A binder for this site on the DUF2513 domain-containing protein has to deal with mixed chemistry. A helix presents arginine and lysine beside small, greasy patches, and the adjoining loop scatters leucines among acidic residues. The problem is to cover the nonpolar surface without stranding a charge away from water or a partner. The binder here is a nanobody, numbered sequentially along its chain. Nothing has been measured, so every structure and binding outcome below is a prediction.

Target sequence: MKRDSILLARILKTIEAAPYDFSDTPLDLDLEGYSEDAIAYHVLLLHEAGMITASTHGISDDGRIRPRPIRLTWKGHEYLERTANGMSEEA

Starting nanobody, and the initial running best: QVQLQESGGGLVQPGGSLRLSCAASGSTSRIYATGWYRQAPGKQREQVATIFKGGFTLYADSVKGRFTISRDNAKNTVYLQMNSLKPEDTAVYYCNAAFFSSSRSGSQSWGQGTQVTVSS

Predicted complex (target, then binder):
Amino acid sequence: MKRDSILLARILKTIEAAPYDFSDTPLDLDLEGYSEDAIAYHVLLLHEAGMITASTHGISDDGRIRPRPIRLTWKGHEYLERTANGMSEEA
Amino acid sequence: QVQLQESGGGLVQPGGSLRLSCAASGSTSRIYATGWYRQAPGKQREQVATIFKGGFTLYADSVKGRFTISRDNAKNTVYLQMNSLKPEDTAVYYCNAAFFSSSRSGSQSWGQGTQVTVSS
């Protein structure tokens, strides 16, 4: 499965937008246009890169490990700030 | 709940332009992203453009440089300016609003869609 930079950015921006309730409860991502496997793979990549914390415990209903995101790390926030500085904003 | 009303679709020649509008009403304060999806006959619905609450934008590769998403917060309205239209842009375009129904659950609201047809 190829790394999709648009999906990575969408996952990070969605986690950034989520309220934080001071728990380790995983965020339920609802991203239209992407398969469940594509979302899970990119969550895994972001976790490996240290951009997010994620739940890697438990086995999905199909016996596969699918990490679920919790929050951005400090590194994840810095990455988004650098990316935002390189992008156009519209009003 | 959030209600979305699209407008601005129609028939246009290749190379032409259209501007789609999506007006949001209802409980709009929890919307964190608004965007456009499209579905051509026999194809899956695909993301076209999304604008996040802070102004961050995402575009599908197929529309970069041709389409521009923007927001008027005073009107609770998001726009899609579509330039240099091609026959492959022909689709039903759906507005989508993403919000959190709880601190840990994402949800979405959809418009009914507007037809865009690019044909000679």

## Design 1: L58Y

Binder L58, in CDR2, packs against target R10. L58Y is predicted to yield a much looser binder, so it is dropped. No reliable pose emerges, but a plausible reading is that a tyrosine ring is too bulky for the space beside the arginine.

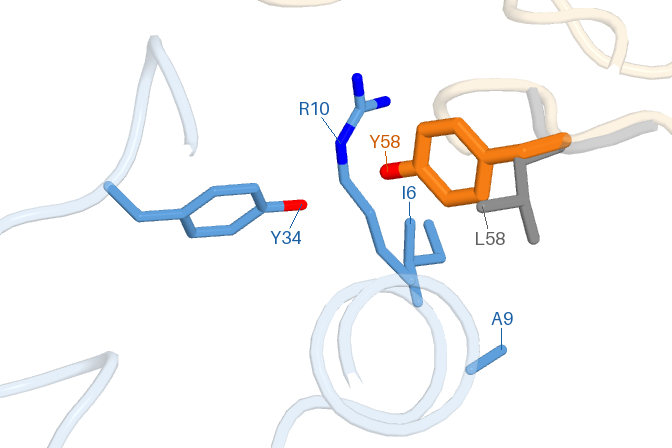
L58Y is overlaid on the earlier pose near target I6, A9, R10 and Y34, with the old side chain gray, the new one orange and target residues blue. In every panel, a dashed line is a polar contact in that particular model; the description keeps to bonds found in a majority of the models.

## Design 2: F100Q and S103A

In CDR3, binder F100 lies across target A17, A18, P19 and L27, while binder S103 hydrogen-bonds to target D21. The binder with F100Q and S103A is predicted to badly underperform the running best and is discarded. The model cannot place it with confidence. Glutamine seems a poor cover for that nonpolar patch, though losing the serine hydroxyl may also matter.

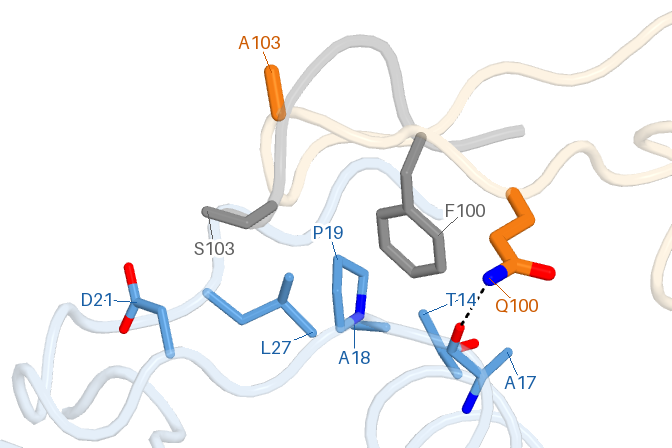
F100Q and S103A are shown with target T14, A17, A18, P19, D21 and L27.

## Design 3: Y32W and S105N

Binder Y32, in CDR1, rests on target T14 and A17, and binder S105 grazes target L27 and D28. The predicted change in binding for Y32W with S105N is a large decrease, and neither is kept. There is no dependable pose to inspect. Tryptophan may crowd the helix, but the edits cannot be separated.

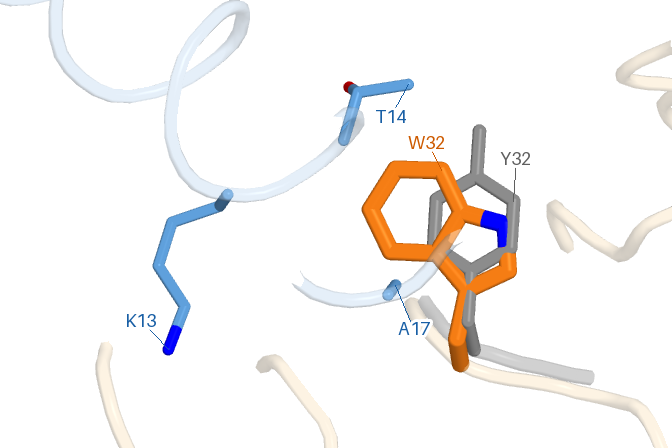
Y32W is shown with target K13, T14 and A17.

## Design 4: A98E

Binder A98, at the base of CDR3, makes no lasting target contact. With A98E, the modelled interaction is reinforced, and this becomes the running best.

The glutamate forms a salt bridge with target R10, which probably explains the gain. That apparently outweighs some losses: binder G106 gives up its backbone hydrogen bond with target D28, and binder Q108 now holds target D30 only by its backbone.

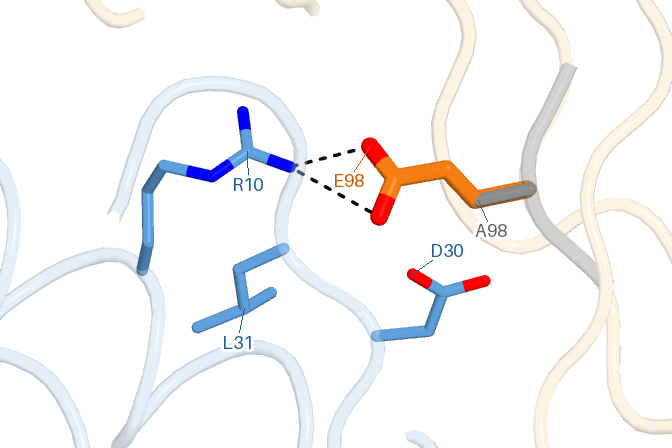
A98E is shown with target R10, D30 and L31.

## Design 5: Y32F and Q108E

Binder Y32 packs on target T14 and A17, and binder Q108 hydrogen-bonds to the backbone of target D30. Y32F and Q108E together yield a far looser binder in the prediction and are dropped. No convincing pose forms. Either edit could be responsible, though a new carboxylate near target D30 and E32 would be expected to repel them.

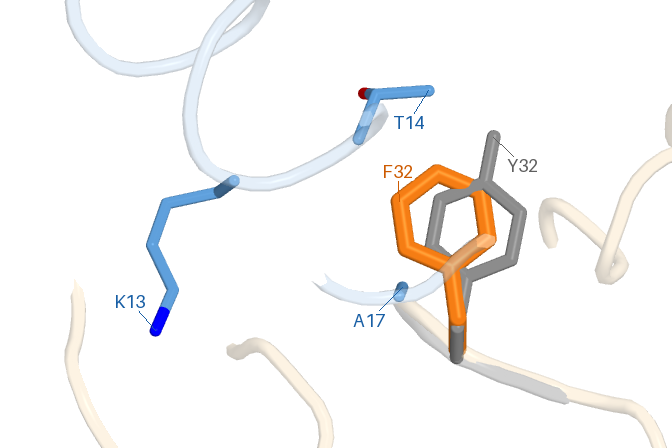
Y32F is overlaid on the earlier pose beside target K13, T14 and A17.

## Design 6: Y32L and Q108I

These edits replace the binder's ring on target T14 and A17 and its amide at the target D30 backbone. The binder with Y32L and Q108I is computed to fall far short of the running best, so it is set aside. Its placement is uncertain. Leucine may cover the helix less well than a flat ring, or branched isoleucine may sit badly against the acidic loop.

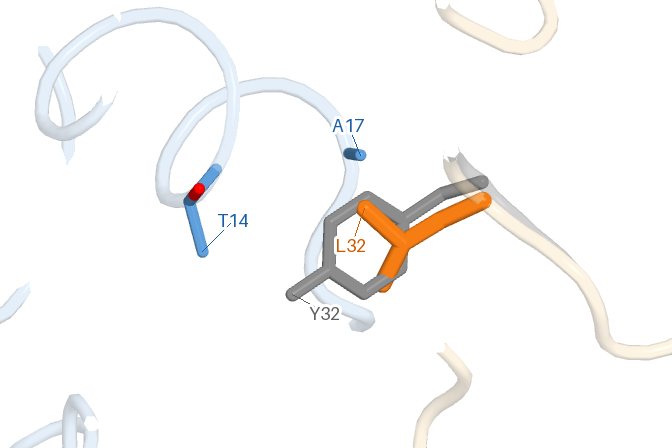
Y32L is shown with target T14 and A17.

## Design 7: Y32L, F52N and R104H

Binder Y32 contacts target T14 and A17, and binder F52 leans on target K13. Binder R104 hydrogen-bonds to the backbone of target P19, T25 and I70, packs on T25 and L27, and pairs backbones with D28. For Y32L, F52N and R104H together, the expected change in binding is a steep decrease, and all are dropped.

No trustworthy pose results. Histidine lacks arginine's reach, but with two aromatic rings also gone, the blame cannot be assigned.

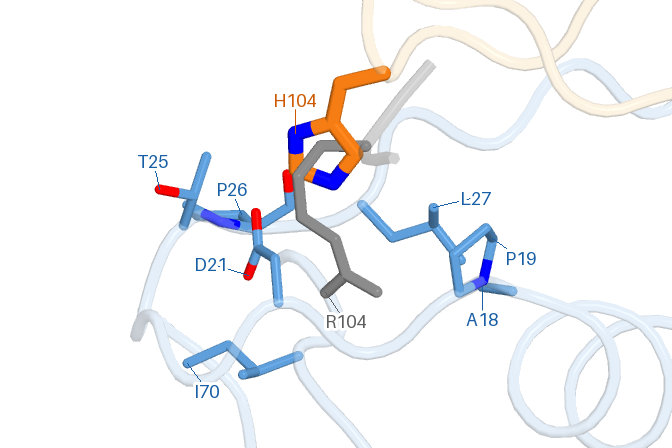
R104H is overlaid on the earlier pose among target A18, P19, D21, T25, L27 and I70.

## Design 8: Y32F

This edit removes only the hydroxyl from the binder ring that rests on target T14 and A17. Under Y32F, the predicted interaction is essentially undisturbed, and the running best stands.

Phenylalanine keeps the same packing, so the ring appears to be what counts. Binder Q47 loses a hydrogen bond to target R10 and binder F56 leaves target A9, at no evident cost. This points to Q108E as the likely problem in design 5.

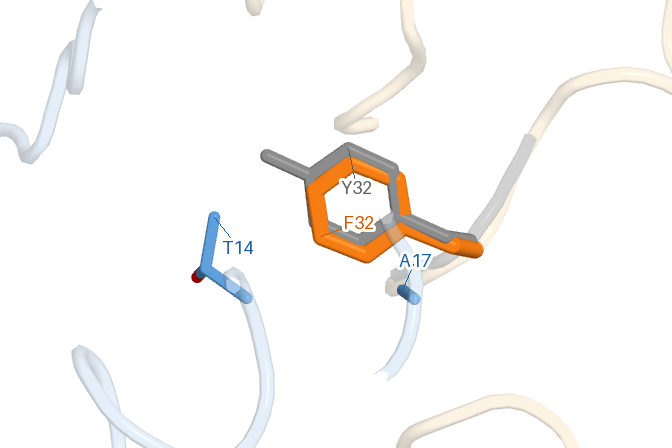
Y32F is shown with target T14 and A17.

## Design 9: E98A and S105R

Binder E98 is salt-bridged to target R10, and binder S105 brushes target L27 and D28. E98A with S105R yields a binder predicted to be about equivalent to the running best, and it is not adopted.

The salt bridge disappears, while the new arginine makes only glancing contact. Its charge near the acidic loop might compensate, but the contacts do not explain the tie.

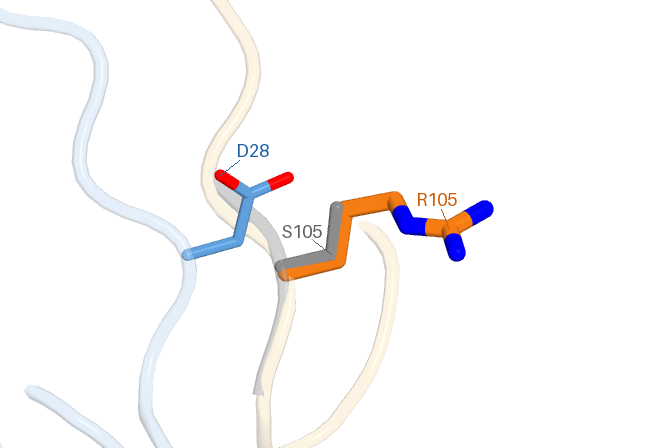
S105R is shown with target D28.

## Design 10: I51L, G55F and Y59F

In CDR2, binder I51 and G55 have no steady contact with the target, and binder Y59 only skims target I6. The binder with I51L, G55F and Y59F is predicted to underperform the running best and is dropped.

The contacts stay much the same and offer no explanation. Replacing a loop glycine could strain CDR2, but that is a guess.

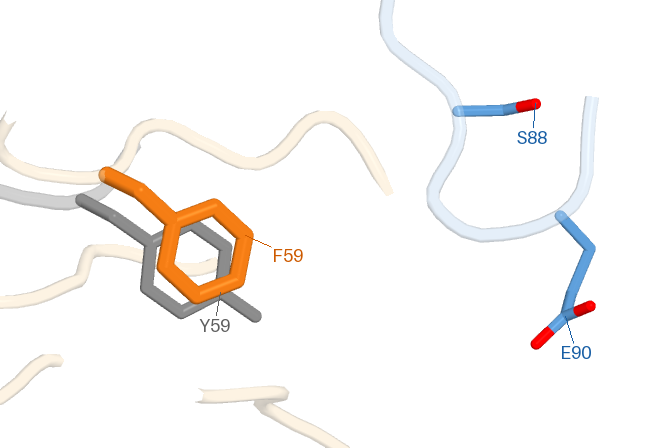
Y59F is shown with target S88 and E90.

## Design 11: Y32F, S105K and G106A

Binder Y32 sits on target T14 and A17, binder S105 lightly touches target L27 and D28, and binder G106 just reaches D28. The computed change in binding for Y32F, S105K and G106A is an increase, and all three join the running best.

Binder F32 packs as before, K105 packs on target D28, and A106 restores the backbone hydrogen bond with D28. Binder F100 gains target T14 and binder S103 gains target P19, while binder F56 loses target A9. Since Y32F alone was neutral, the CDR3 pair is the likelier source, perhaps by steadying the loop and bringing positive charge to an aspartate.

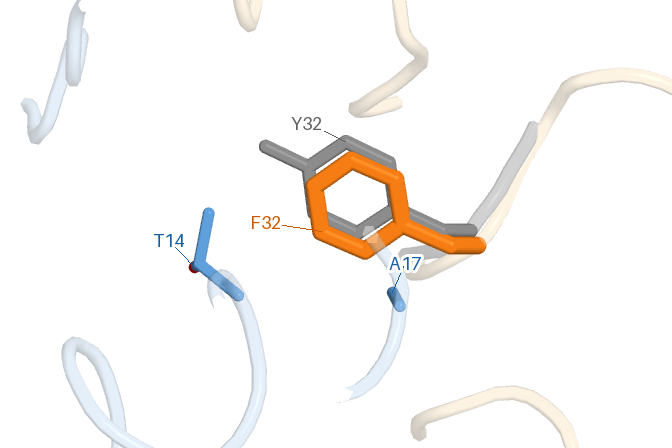
Y32F is shown against target T14 and A17.

## Design 12: F52Y

Binder F52 packs on target K13. With F52Y, the modelled interaction stays about as strong, and the edit is not carried forward.

Tyrosine packs on the same lysine, suggesting that either ring suits its long hydrocarbon stem. Binder F56 picks up target T83, while binder T50 loses its hydrogen bond to target R10.

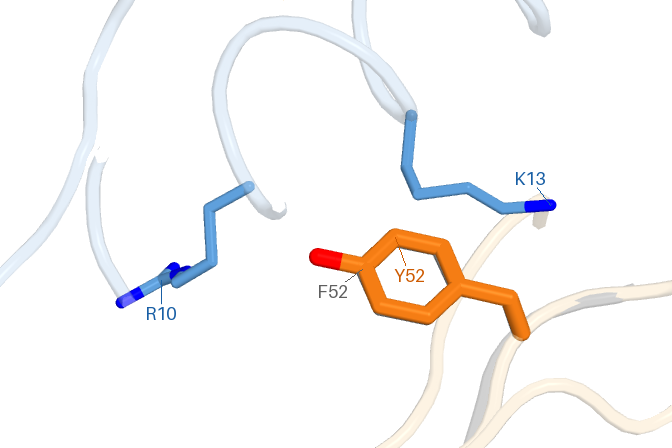
F52Y is shown with target R10 and K13.

## Design 13: E98N and A106Y

Binder E98 pairs with target R10, and binder A106 shares a backbone hydrogen bond with target D28. E98N and A106Y are predicted to yield a tighter binder, which becomes the running best.

The pose shifts. Binder N98 only grazes target R10, but binder Y106 now packs on target T14, L29 and L31. Binder R104 gains packing on target P19 and loses its backbone bond with D28, while binder S103 loses its P19 contact and its hydrogen bond to D21. Burying the leucines plausibly repays the lost polar contacts, although neither edit is tested alone.

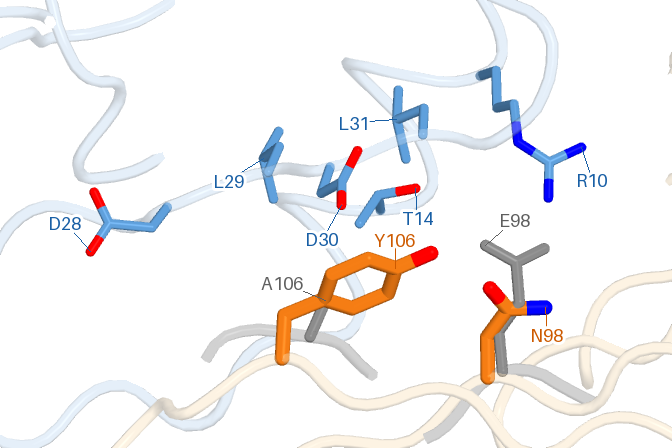
A106Y and E98N are shown with target R10, T14, D28, L29, D30 and L31.

## Design 14: Q108A

Binder Q108 hydrogen-bonds to the backbone of target D30. The binder with Q108A roughly matches the running best in the prediction, and glutamine stays.

Alanine makes no steady contact, so that bond seems to add little in this pose. The trouble in design 5 more likely came from adding an acid than from losing the amide.

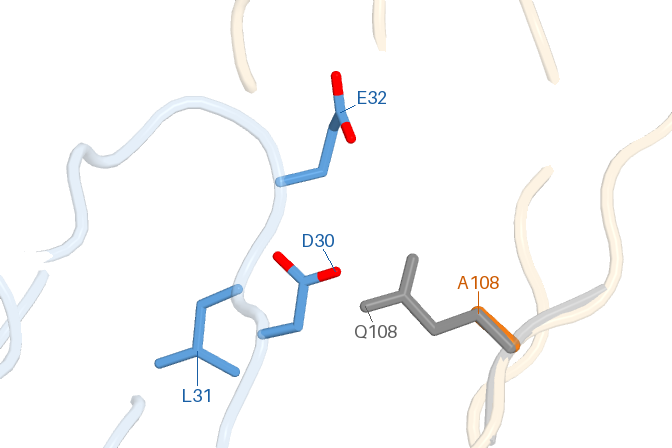
Q108A is shown with target D30, L31 and E32.

## Design 15: F56Q, S101M and Q108K

Binder F56 packs on target K13, T83 and A84, binder S101 brushes target P19, and binder Q108 bonds to the target D30 backbone. The predicted change in binding for F56Q, S101M and Q108K is a decrease, so none is kept.

Binder Q56 hydrogen-bonds to target K13 and packs on A84 and M87, while binder M101 finds no partner. Binder K108 keeps the backbone bond and adds salt bridges to target D30 and E32, and binder S103 regains target P19 and D21. However, binder F100 loses target T14 and L27, and binder R45 loses target E32. Exposed polar contacts may be poor payment for lost aromatic packing.

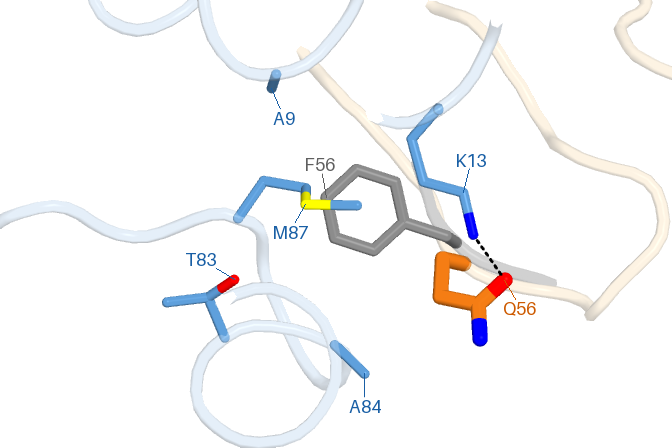
F56Q is shown with target A9, K13, T83, A84 and M87.

## Design 16: S101Y and R104S

Binder S101 skims target P19. Binder R104 bonds to the backbone of target P19, T25 and I70 and packs on P19, T25 and L27. With S101Y and R104S, the predicted interaction is undermined, and both are dropped.

Binder Y101 makes no stable contact, and S104 retains only packing on target T25. Binder S103 recovers target D21, F100 loses target T14, and Y106 trades target L31 for L27. The missing arginine is the likelier cause, since serine cannot span those backbone groups.

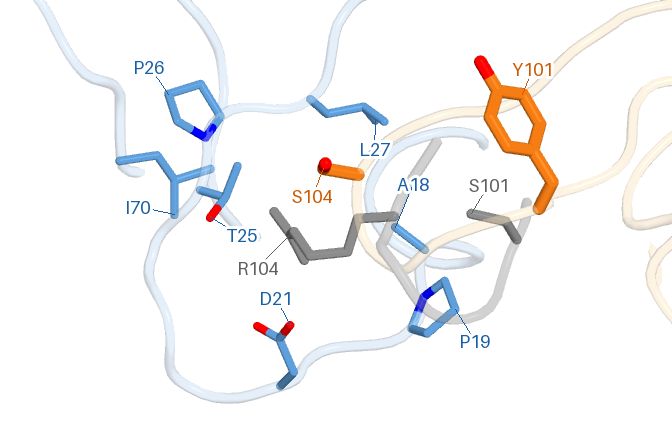
R104S and S101Y are shown with target A18, P19, D21, T25, L27 and I70.

## Design 17: Y59F and S101D

Binder Y59 and S101 lie at the fringe, grazing target I6 and P19 respectively. Y59F with S101D yields a binder expected to be on a par with the running best, which stays unchanged.

Both contacts remain marginal, which probably explains the tolerance. This also shifts suspicion in design 10 toward I51L or G55F.

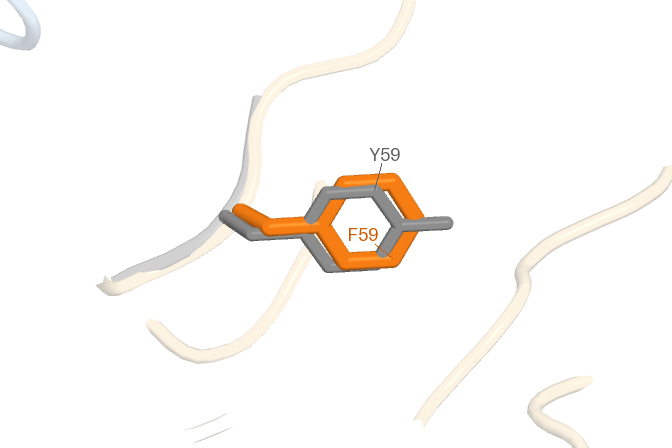
Y59F is shown with no target residue close enough to be drawn.

## Design 18: F32Y and F100M

Binder F32 rests on target T14 and A17, and binder F100 covers target T14, A17, A18, P19 and L27. The binder with F32Y and F100M is predicted to underperform the running best and is dropped.

Binder Y32 keeps its packing and adds a hydrogen bond to target T14, and binder R104 gains target A18. Binder M100, however, loses target T14 and P19. As tyrosine and phenylalanine at 32 tied earlier, the likelier cause is that flexible methionine covers less than the ring did.

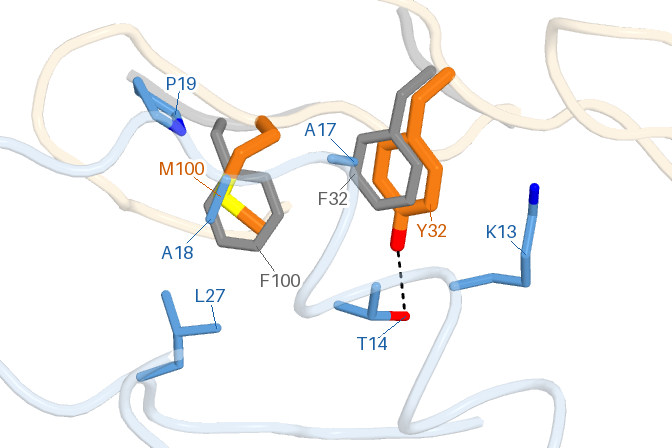
F100M and F32Y are shown with target K13, T14, A17, A18, P19 and L27.

## What the predictions favor

The overall best is design 13, which carries Y32F, A98N, S105K and G106Y relative to the start. It has a confidently modelled interface and is predicted to bind far better than the starting nanobody.

Final sequence: QVQLQESGGGLVQPGGSLRLSCAASGSTSRIFATGWYRQAPGKQREQVATIFKGGFTLYADSVKGRFTISRDNAKNTVYLQMNSLKPEDTAVYYCNANFFSSSRKYSQSWGQGTQVTVSS

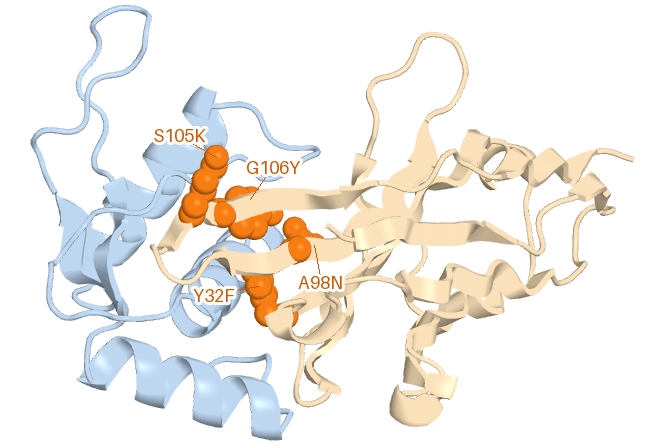
The final complex has the target in pale blue and the binder in pale orange, with side chains that differ from the start as orange spheres.

The predictions favor aromatic cover on the target's nonpolar surface: phenylalanine or tyrosine at binder 32 over target T14 and A17, phenylalanine at binder 100 across the A17 to L27 patch, and tyrosine at binder 106 on target L29 and L31. Rings at binder 52 and 56 suit target K13, and arginine at binder 104 reaches the backbone of target P19, T25 and I70. Much of this evidence comes from combined edits, so individual contributions remain inferences.

Target R10 takes hydrogen bonds from binder Y37, Q47 and T50, with L58 packed alongside. An acid at binder 98 helps in the early pose but is not needed in the final one. Near the target's acidic loop, lysine at binder 105 fits, and glutamine or alanine serves at 108.

The predictions argue against tyrosine at binder 58 and an acid at 108 and, less firmly, against tryptophan or leucine at 32. Above all, they discourage giving up the ring at 100 or the arginine at 104, even when new polar contacts appear elsewhere.